# Nanobody design against a medaka immunoglobulin V-set protein

A phenylalanine on a β-strand stood out at the modelled binding site of the target, an immunoglobulin V-set domain-containing protein from Oryzias latipes. The binder was a 120-residue nanobody, edited by a script. All structures and effects on binding came from a model's predictions, and none was measured.

Target sequence: SSFAFLYEINIEGFEGEQTSFLCSHKLASSRKKYFCKDPCNKDEDILATVVPGGRTVKGRLSLKDFGDGVFSVTFNPLQLSDTHLYYCAVERLGFVTYTSVDIRVQKGAWIIISSYYDLSYSVIYVLINWRENQLL

Starting nanobody: QVQLQESGGGLVQAGGSLRLSCAASGSILSIYVTGWYRQAPGKQRELLASIFADDRPYYADSVKDRFTISRDNAKNTVYLQINSLKPEDTAVYYCNSWAQTYSGGPTDYWGQGTQVTVSS

The predicted pose of the binder on its target:
């Protein structure tokens, strides 16, 4: 629990579905928190910001701060274009701390039905529904 | 599909106490966080306390040492004990659970609220 690798979050989700996960940072109860797109070095990379105890909605993306350094990030719905590397970020005095979030979005289950009727082959794609239920 | 029902509000004299209850029902897979909020007329809704799935509590500085959050898992009920009440605590109190049903990912569920009125 003391290594930075415990803060790396991997999300697999399906196009058209809601996907949510939690970010948790120690000593961050009173701090401003945000979610940004890699490389997260310009204001335009910041997708949404949340204040302690607050909630922010930006289109399909929402952030909710539950206190104690814990906030949720929700995409509703998830789109293929959301596949990217992101960061959960906490403003500190003089620096920012980051947790990386790798999001990969796949097409939905109707693709499997289409693949069953391919003329040359019967192909069964088992798409694993990925639900993020991590508590940090 | 998840329903939250608050109870326990009412009129109380300054210095008094109340215990608010938030009972959860429905097709619940997991409740990850339950929080108590309040909203006074003309003000924004504010987070007072949260309780996480591992029973760890959080308290806002404004209510620290006066309020206690707790949970009874057998009843799917979260309590907020509110002590040493002041007139400025007068507000509608709401519970919120970030919870998951069997049909989707986690989302917010809100109760209808319970009024707390503190007379001087």
């Amino acid at each position: 629990s003391s290594f930075a690798f415990l803060y790396e979050i991997n999300i697999e989700g399906f196009e058209g579905e809601q996907t949510s996960f939690l970010c948790s940072h120690k000593l961050a109860s009173s701090r401003k928190k945000y979610f940004c797109k890699d490389p997260c070095n310009k204001d335009e990379d910041i997708l949404a910001t949340v204040v302690p105890g607050g909630r922010t909605v930006k289109g399909r993306l929402s952030l909710k701060d539950f206190g104690d350094g814990v906030f949720s990030v929700t995409f509703n719905p998830l789109q293929l274009s959301d596949t990217h590397l992101y960061y959960c970020a906490v403003e500190r005095l003089g620096f920012v701390t980051y947790t990386s979030v790798d999001i990969r979005v796949q097409k939905g289950a109707w693709i499997i039905i289409s693949s069953y009727y391919d003329l040359s082959y019967s192909v069964i794609y088992v798409l694993i529904n990925w639900r993020e239920n991590q508590l940090l | 599909q998840v329903q939250l029902q608050e109870s326990g509000g009412g009129l109380v004299q300054a210095g008094g106490s109340l215990r608010l209850s938030c009972a959860a029902s429905g097709s619940i897979l997991s409740i990850y966080v339950t929080g108590w909020y309040r909203q006074a007329p003309g003000k924004q809704r504010e987070l007072l306390a949260s309780i996480f799935a591992d029973d760890r509590p959080y308290y806002a500085d404004s209510v620290k040492d006066r309020f206690t959050i707790s949970r009874d898992n057998a009843k799917n009920t979260v309590y907020l004990q509110i002590n040493s009440l002041k007139p400025e605590d007068t507000a509608v109190y709401y519970c919120n659970s970030w919870a998951q049903t069997y049909s989707g990912g986690p989302t917010d569920y809100w109760g209808q609220g319970t009024q707390v009125t503190v007379s001087s």

Numbering ran sequentially along each chain, without an antibody scheme. In the starting model, target F66 was surrounded by the nanobody's V33 (CDR1), L47 (framework), F52 (CDR2) and W98 (CDR3). Nanobody R56 and D108 formed salt bridges with target D68 and K64, respectively. Each step edited the working design, meaning the best nanobody up to that point.

1. CDR2 received F to L at position 52 and Y to R at position 58. F52 had rested against target F66, D68 and V70, and Y58 against target G67 and D68. Predicted binding was greatly reduced, and both edits were dropped. The nanobody could not be placed reliably, possibly because neither new side chain offered a flat ring to cover this surface.

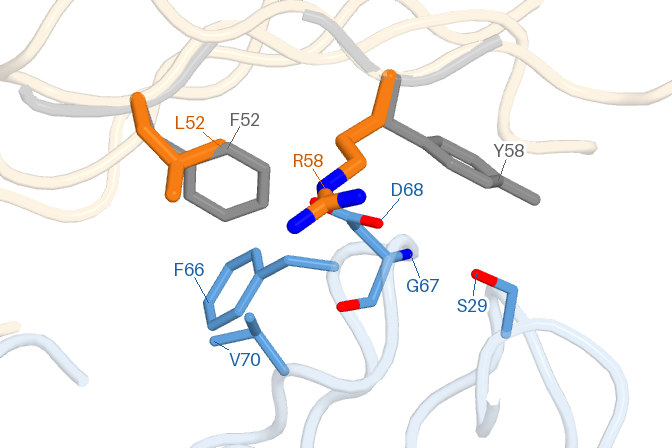
Positions 52 (F to L) and 58 (Y to R), overlaid on the earlier pose, with old side chains gray, new ones orange and target residues, including F66, G67, D68 and V70, blue. Here and below, any dashes link polar atoms that lie close in one sampled model; only those that persist from model to model count as bonds in the text.

2. The edits were L to R at position 29 and Y to F at position 32, both CDR1 sites without a persistent target contact. The modelled interface improved, and this became the working design. F32 grazed target L22, while R29 stayed clear. Removing the hydroxyl may have suited the nonpolar leucine, though so faint a contact explained little.

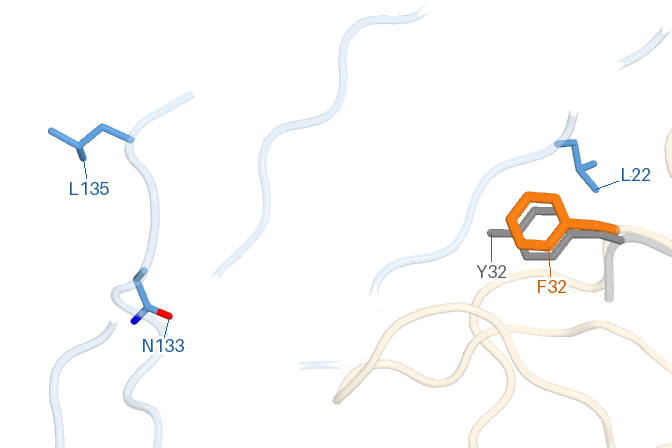
Y to F at position 32, with target L22, N133 and L135.

3. This step combined D to S at position 54 in CDR2 with W to F at position 98, G to R at position 105 and T to G at position 107 in CDR3. W98 had covered target S20, F21, L22, F66 and S72, G105 and T107 had brushed target Q18, and D54 had no regular partner. The variant scored far below the working design and was discarded. No dependable pose emerged. A smaller central ring or altered loop flexibility could have been responsible.

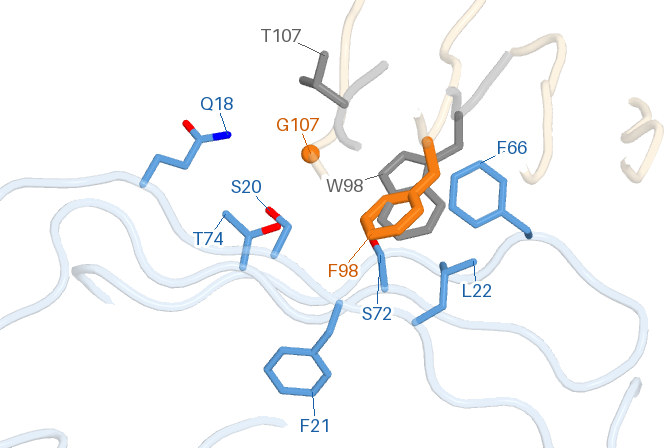
W to F at position 98 and T to G at position 107, with target Q18, S20, L22 and F66.

4. Y to K at position 58 was paired with P to Y at position 106 in CDR3. Y58 had lain on target G67 and D68, while P106 touched target S20 and hydrogen-bonded through its backbone to target Q18 and S20. The calculation strongly disfavored the pair, which was not kept. The binding mode was uncertain, leaving the lost ring at 58 and the added bulk at 106 as plausible causes.

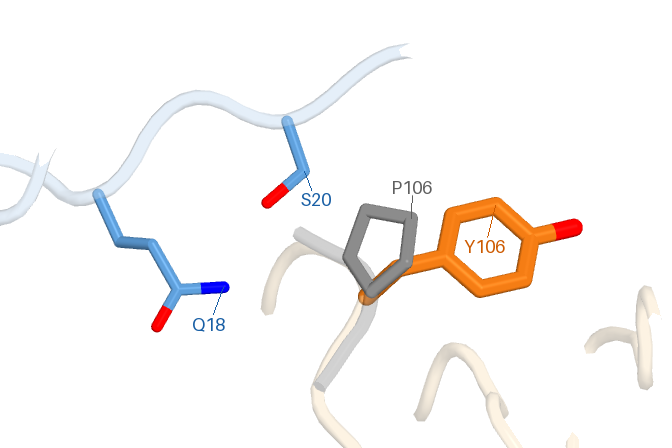
P to Y at position 106, overlaid on the earlier pose beside target Q18 and S20.

5. CDR3 received W to Y at position 98 and P to N at position 106. W98 had spanned target S20, F21, L22, F66 and S72, and the P106 backbone had bonded to target Q18 and S20. Predicted binding was greatly improved, and both edits were carried forward. Y98 retained most of the packing and added hydrogen bonds to target S20 and the backbone of target F21. N106 kept the backbone bond to Q18, lay against S20 and bonded to its backbone. Nanobody F32 also settled onto target L22. The new residues probably satisfied polar groups along this strand, although their contributions could not be separated.

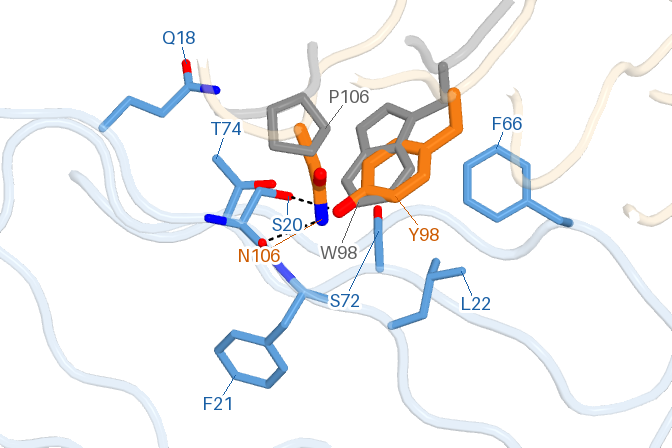
W to Y at position 98 and P to N at position 106, with target Q18, S20, F21, L22 and F66.

6. The edits were P to I at position 57, Y to F at position 98, Y to S at position 102 and T to G at position 107. Y98 had hydrogen-bonded to target S20 and F21, and T107 to target Q18, while P57 (CDR2) and Y102 (CDR3) had no lasting contacts. The modelled interface deteriorated, so the working design stood. F98 packed in the same place without the hydrogen bonds, G107 only skimmed Q18, and I57 and S102 gained no partners. The lost polar contacts were the likely cost.

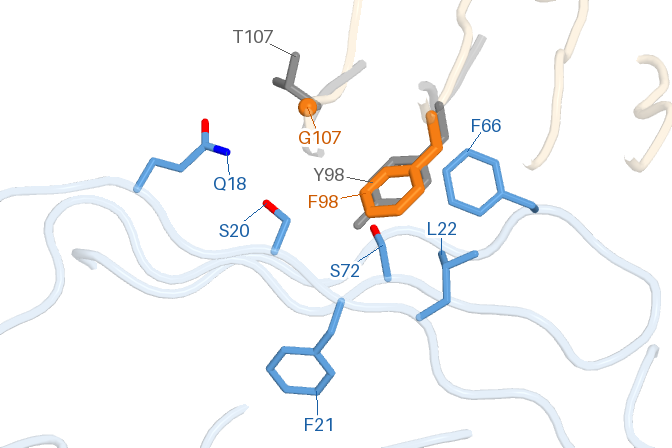
Y to F at position 98 and T to G at position 107, with target Q18, S20, F21 and F66.

7. Y to G at position 58 came with Y to R at position 98. The first tyrosine had covered target G67 and D68, and the second had reached from target S20 to F66. The pair scored far below the working design and was dropped. The model found no convincing placement, perhaps because two aromatic packing surfaces had gone at once.

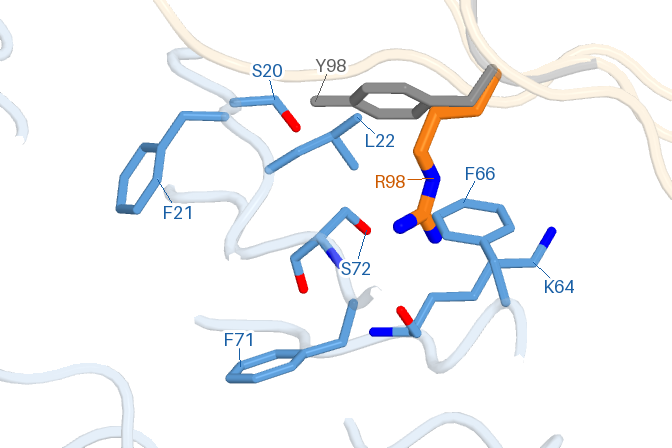
Y to R at position 98, overlaid on the earlier pose near target S20, L22, K64 and F66.

8. This step made Y to K at position 58, which had contacted target G67 and D68, and Y to F at position 98, which had bonded to target S20 and F21. Predicted binding was sharply reduced, and neither edit was retained. No reliable complex was obtained. Since F98 had still allowed one in step 6, the lysine probably added to the damage.

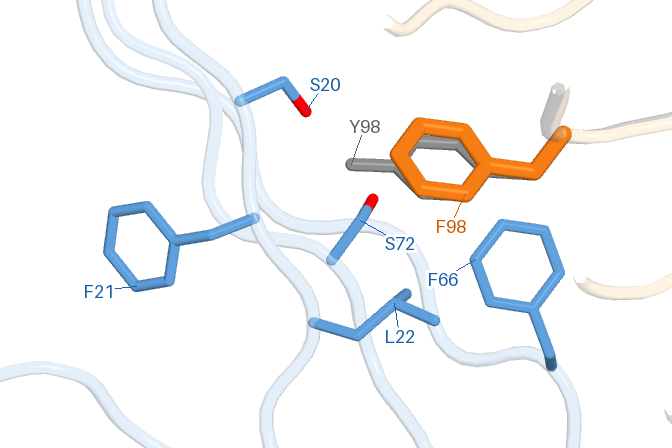
Y to F at position 98, overlaid on the earlier pose among target S20, F21, L22, F66 and S72.

9. CDR2 received A to S at position 53 and D to G at position 55, and CDR3 received A to L at position 99 and G to K at position 105. None of the old residues had consistently touched the target. The calculation favored the set, which entered the working design. Only K105 reached the target, lightly meeting Q18, so the contacts did not explain the gain.

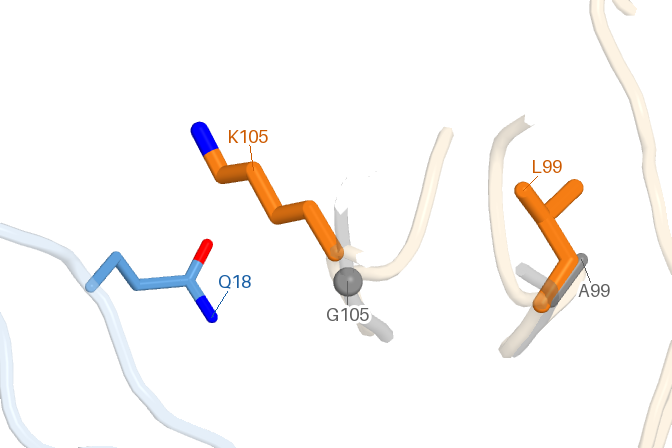
A to L at position 99 and G to K at position 105, with target Q18.

10. The edits were S to R at position 50, R to M at position 56, N to D at position 96 and T to W at position 107. In CDR2, S50 had bonded to the backbone of target F66, and R56 had paired with target D68. In CDR3, N96 had grazed target K64 and F66, and T107 target Q18. The modelled interface deteriorated severely, and the set was rejected. With no trustworthy pose, crowding at 50 and the loss of the salt bridge remained only possible explanations.

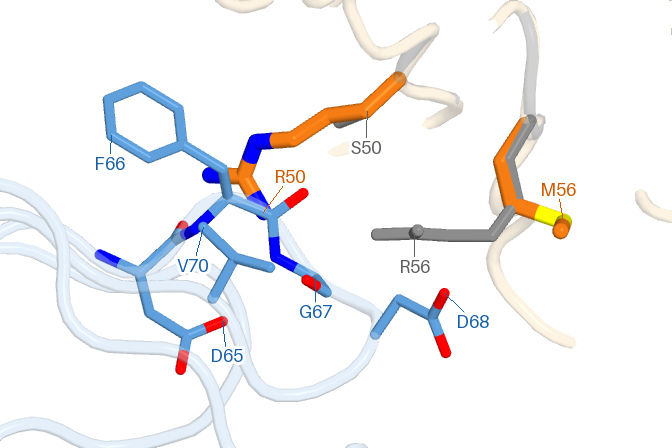
S to R at position 50 and R to M at position 56, overlaid on the earlier pose near target F66 and D68.

11. V to T at position 33, F to M at position 52, R to Y at position 56 and N to F at position 106 were made together. V33 and F52 had flanked target F66, R56 had paired with target D68, and N106 had bonded to target Q18 and S20. This variant was heavily disfavored and set aside. Its placement was unresolved, plausibly because packing, charge pairing and hydrogen bonding were all disturbed.

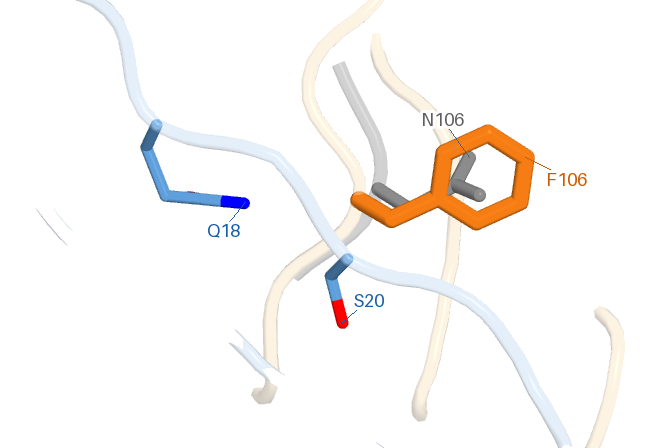
N to F at position 106, overlaid on the earlier pose beside target Q18 and S20.

12. This step combined V to W at position 33, S to V at position 50, Y to M at position 98 and T to H at position 107. V33, S50 and Y98 had all contacted target F66, while T107 had brushed target Q18. Predicted binding was much reduced, and the working design stayed. No pose was well supported. Tryptophan may have crowded F66, and positions 50 and 98 both lost their hydroxyls.

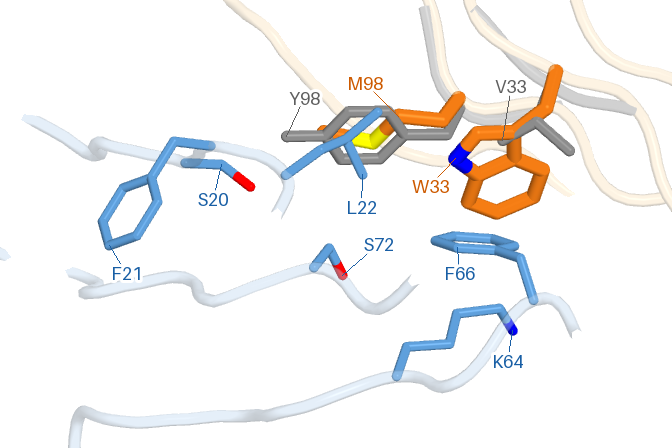
V to W at position 33 and Y to M at position 98, overlaid on the earlier pose near target S20, L22 and F66.

13. Y to K at position 98 was paired with T to I at position 107. Y98 had both packed and hydrogen-bonded across the target strands, whereas T107 had scarcely met target Q18. The variant scored far below the working design and was discarded. It could not be placed with confidence, most likely because a flexible, charged lysine was a poor substitute for the ring.

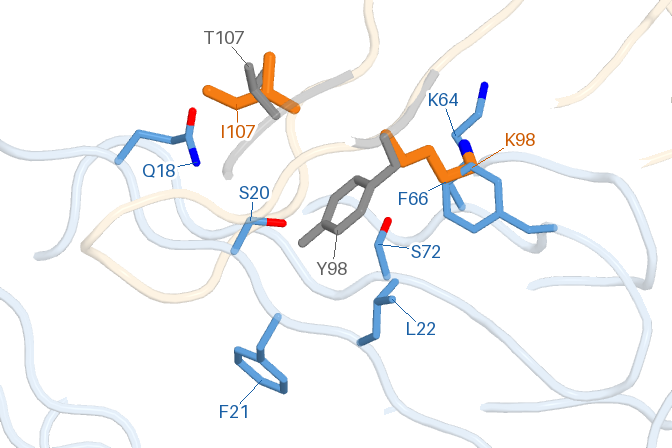
Y to K at position 98 and T to I at position 107, overlaid on the earlier pose near target Q18, S20, K64 and F66.

14. The edits were V to I at position 33 and F to R at position 52. Both old residues had leaned on target F66, and F52 also on target D68 and V70. Predicted binding was essentially unchanged, and the edits were not adopted. I33 still met F66, while R52 formed a salt bridge with D68 and bonded to its backbone. Nanobody Y58 also reached target S29, and Y98 gained a bond to the target S20 backbone. The new contacts may have offset the lost ring packing.

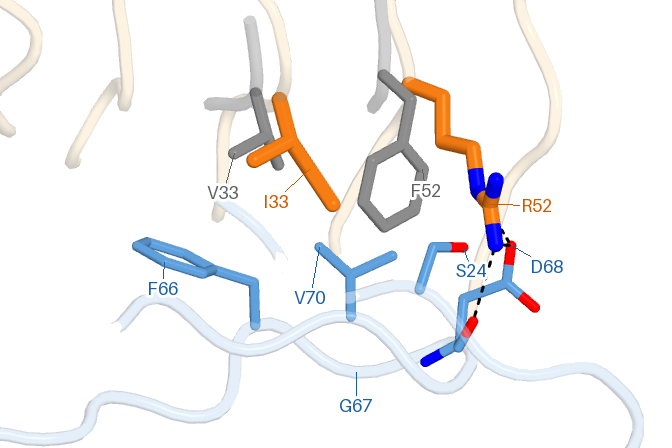
V to I at position 33 and F to R at position 52, with target F66, D68 and V70.

15. CDR2 received F to M at position 52 and Y to F at position 58. Together the old rings had covered target F66, G67, D68 and V70. The modelled interface deteriorated, and the pair was dropped. M52 touched only V70, whereas F58 kept its contacts and added target S29. Reduced packing at 52 seemed the likelier cause, though the missing hydroxyl at 58 could have mattered.

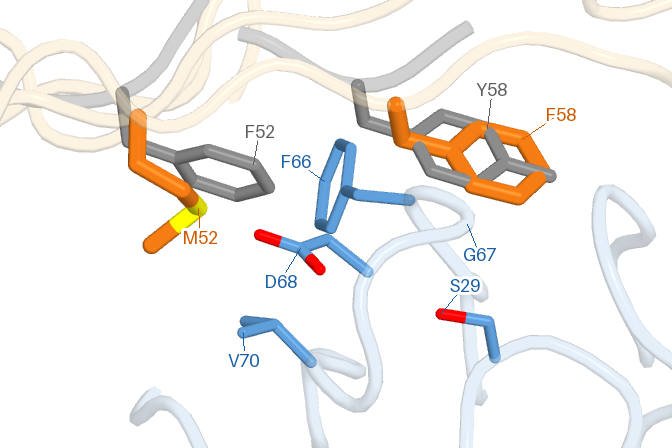
F to M at position 52 and Y to F at position 58, with target S29, F66, D68 and V70.

16. R to F at position 56 came with N to T at position 106. R56 had formed the salt bridge with target D68, and N106 had bonded to target Q18 and S20. The calculation strongly disfavored the variant, leaving the working design in place. No clear binding mode was found. Phenylalanine could not pair with the aspartate, and threonine may have been too short to reproduce asparagine's bonding.

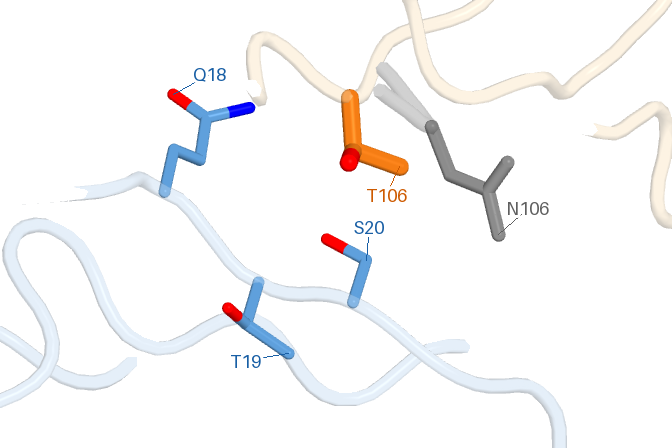
N to T at position 106, with target Q18, T19 and S20.

17. This step made F to Q at position 52 and Y to F at position 98. F52 had sat against target F66, D68 and V70, and Y98 had bonded to target S20 and F21. Predicted binding was greatly reduced, and neither edit was kept. Q52 hydrogen-bonded to D68 and touched V70 but left F66. F98 packed without hydrogen bonds, and the unedited nanobody N106 lost its contacts with target Q18 and S20. The CDR2 and CDR3 sides of the interface had probably loosened together.

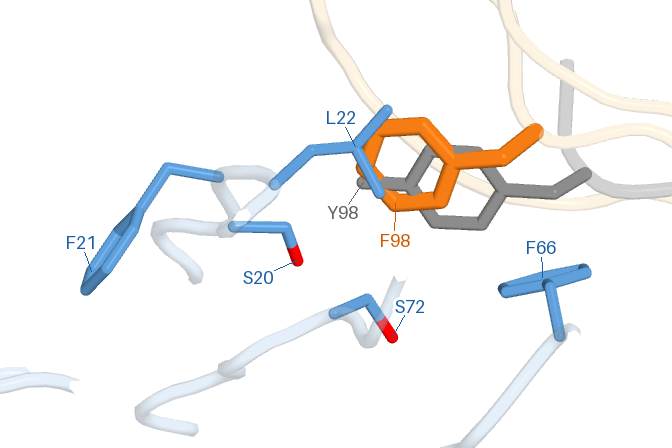
Y to F at position 98, with target S20, F21, L22, F66 and S72.

The best design overall was the one from step 9, carrying the edits of steps 2, 5 and 9. It scored far above the starting nanobody, and its interface was predicted with confidence.

Final nanobody: QVQLQESGGGLVQAGGSLRLSCAASGSIRSIFVTGWYRQAPGKQRELLASIFSDGRPYYADSVKDRFTISRDNAKNTVYLQINSLKPEDTAVYYCNSYLQTYSGKNTDYWGQGTQVTVSS

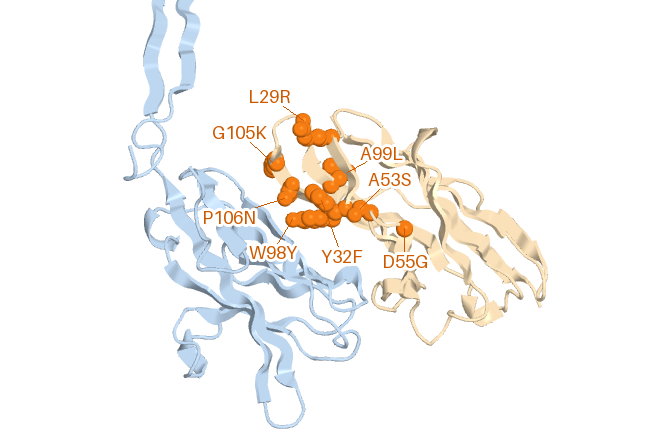
The whole final complex, with the target pale blue, the nanobody pale orange and side chains that differ from the start as orange spheres.

The predictions favored nonpolar packing around target F66, bordered by polar contacts, although every step changed several residues and individual preferences were therefore inferred. On the nanobody, V33, L47, F52 and Y98 enclosed F66, the small S50 bonded to its backbone, and F32 met target L22. The largest gain came with tyrosine at 98, offering both a ring and a hydroxyl, and asparagine at 106, which together hydrogen-bonded along target Q18 to F21. The favored designs also kept an aromatic residue at 58, R56 opposite target D68, and D108 opposite target K64. Arginine at 52 was tolerated alongside isoleucine at 33.

The calculation disfavored every variant with a nonaromatic residue at 58, an uncharged one at 56, F, M, K or R at 98, L, M or Q at 52, or Y, F or T at 106. The same held for sets that enlarged S50, put tryptophan at 33 or replaced T107.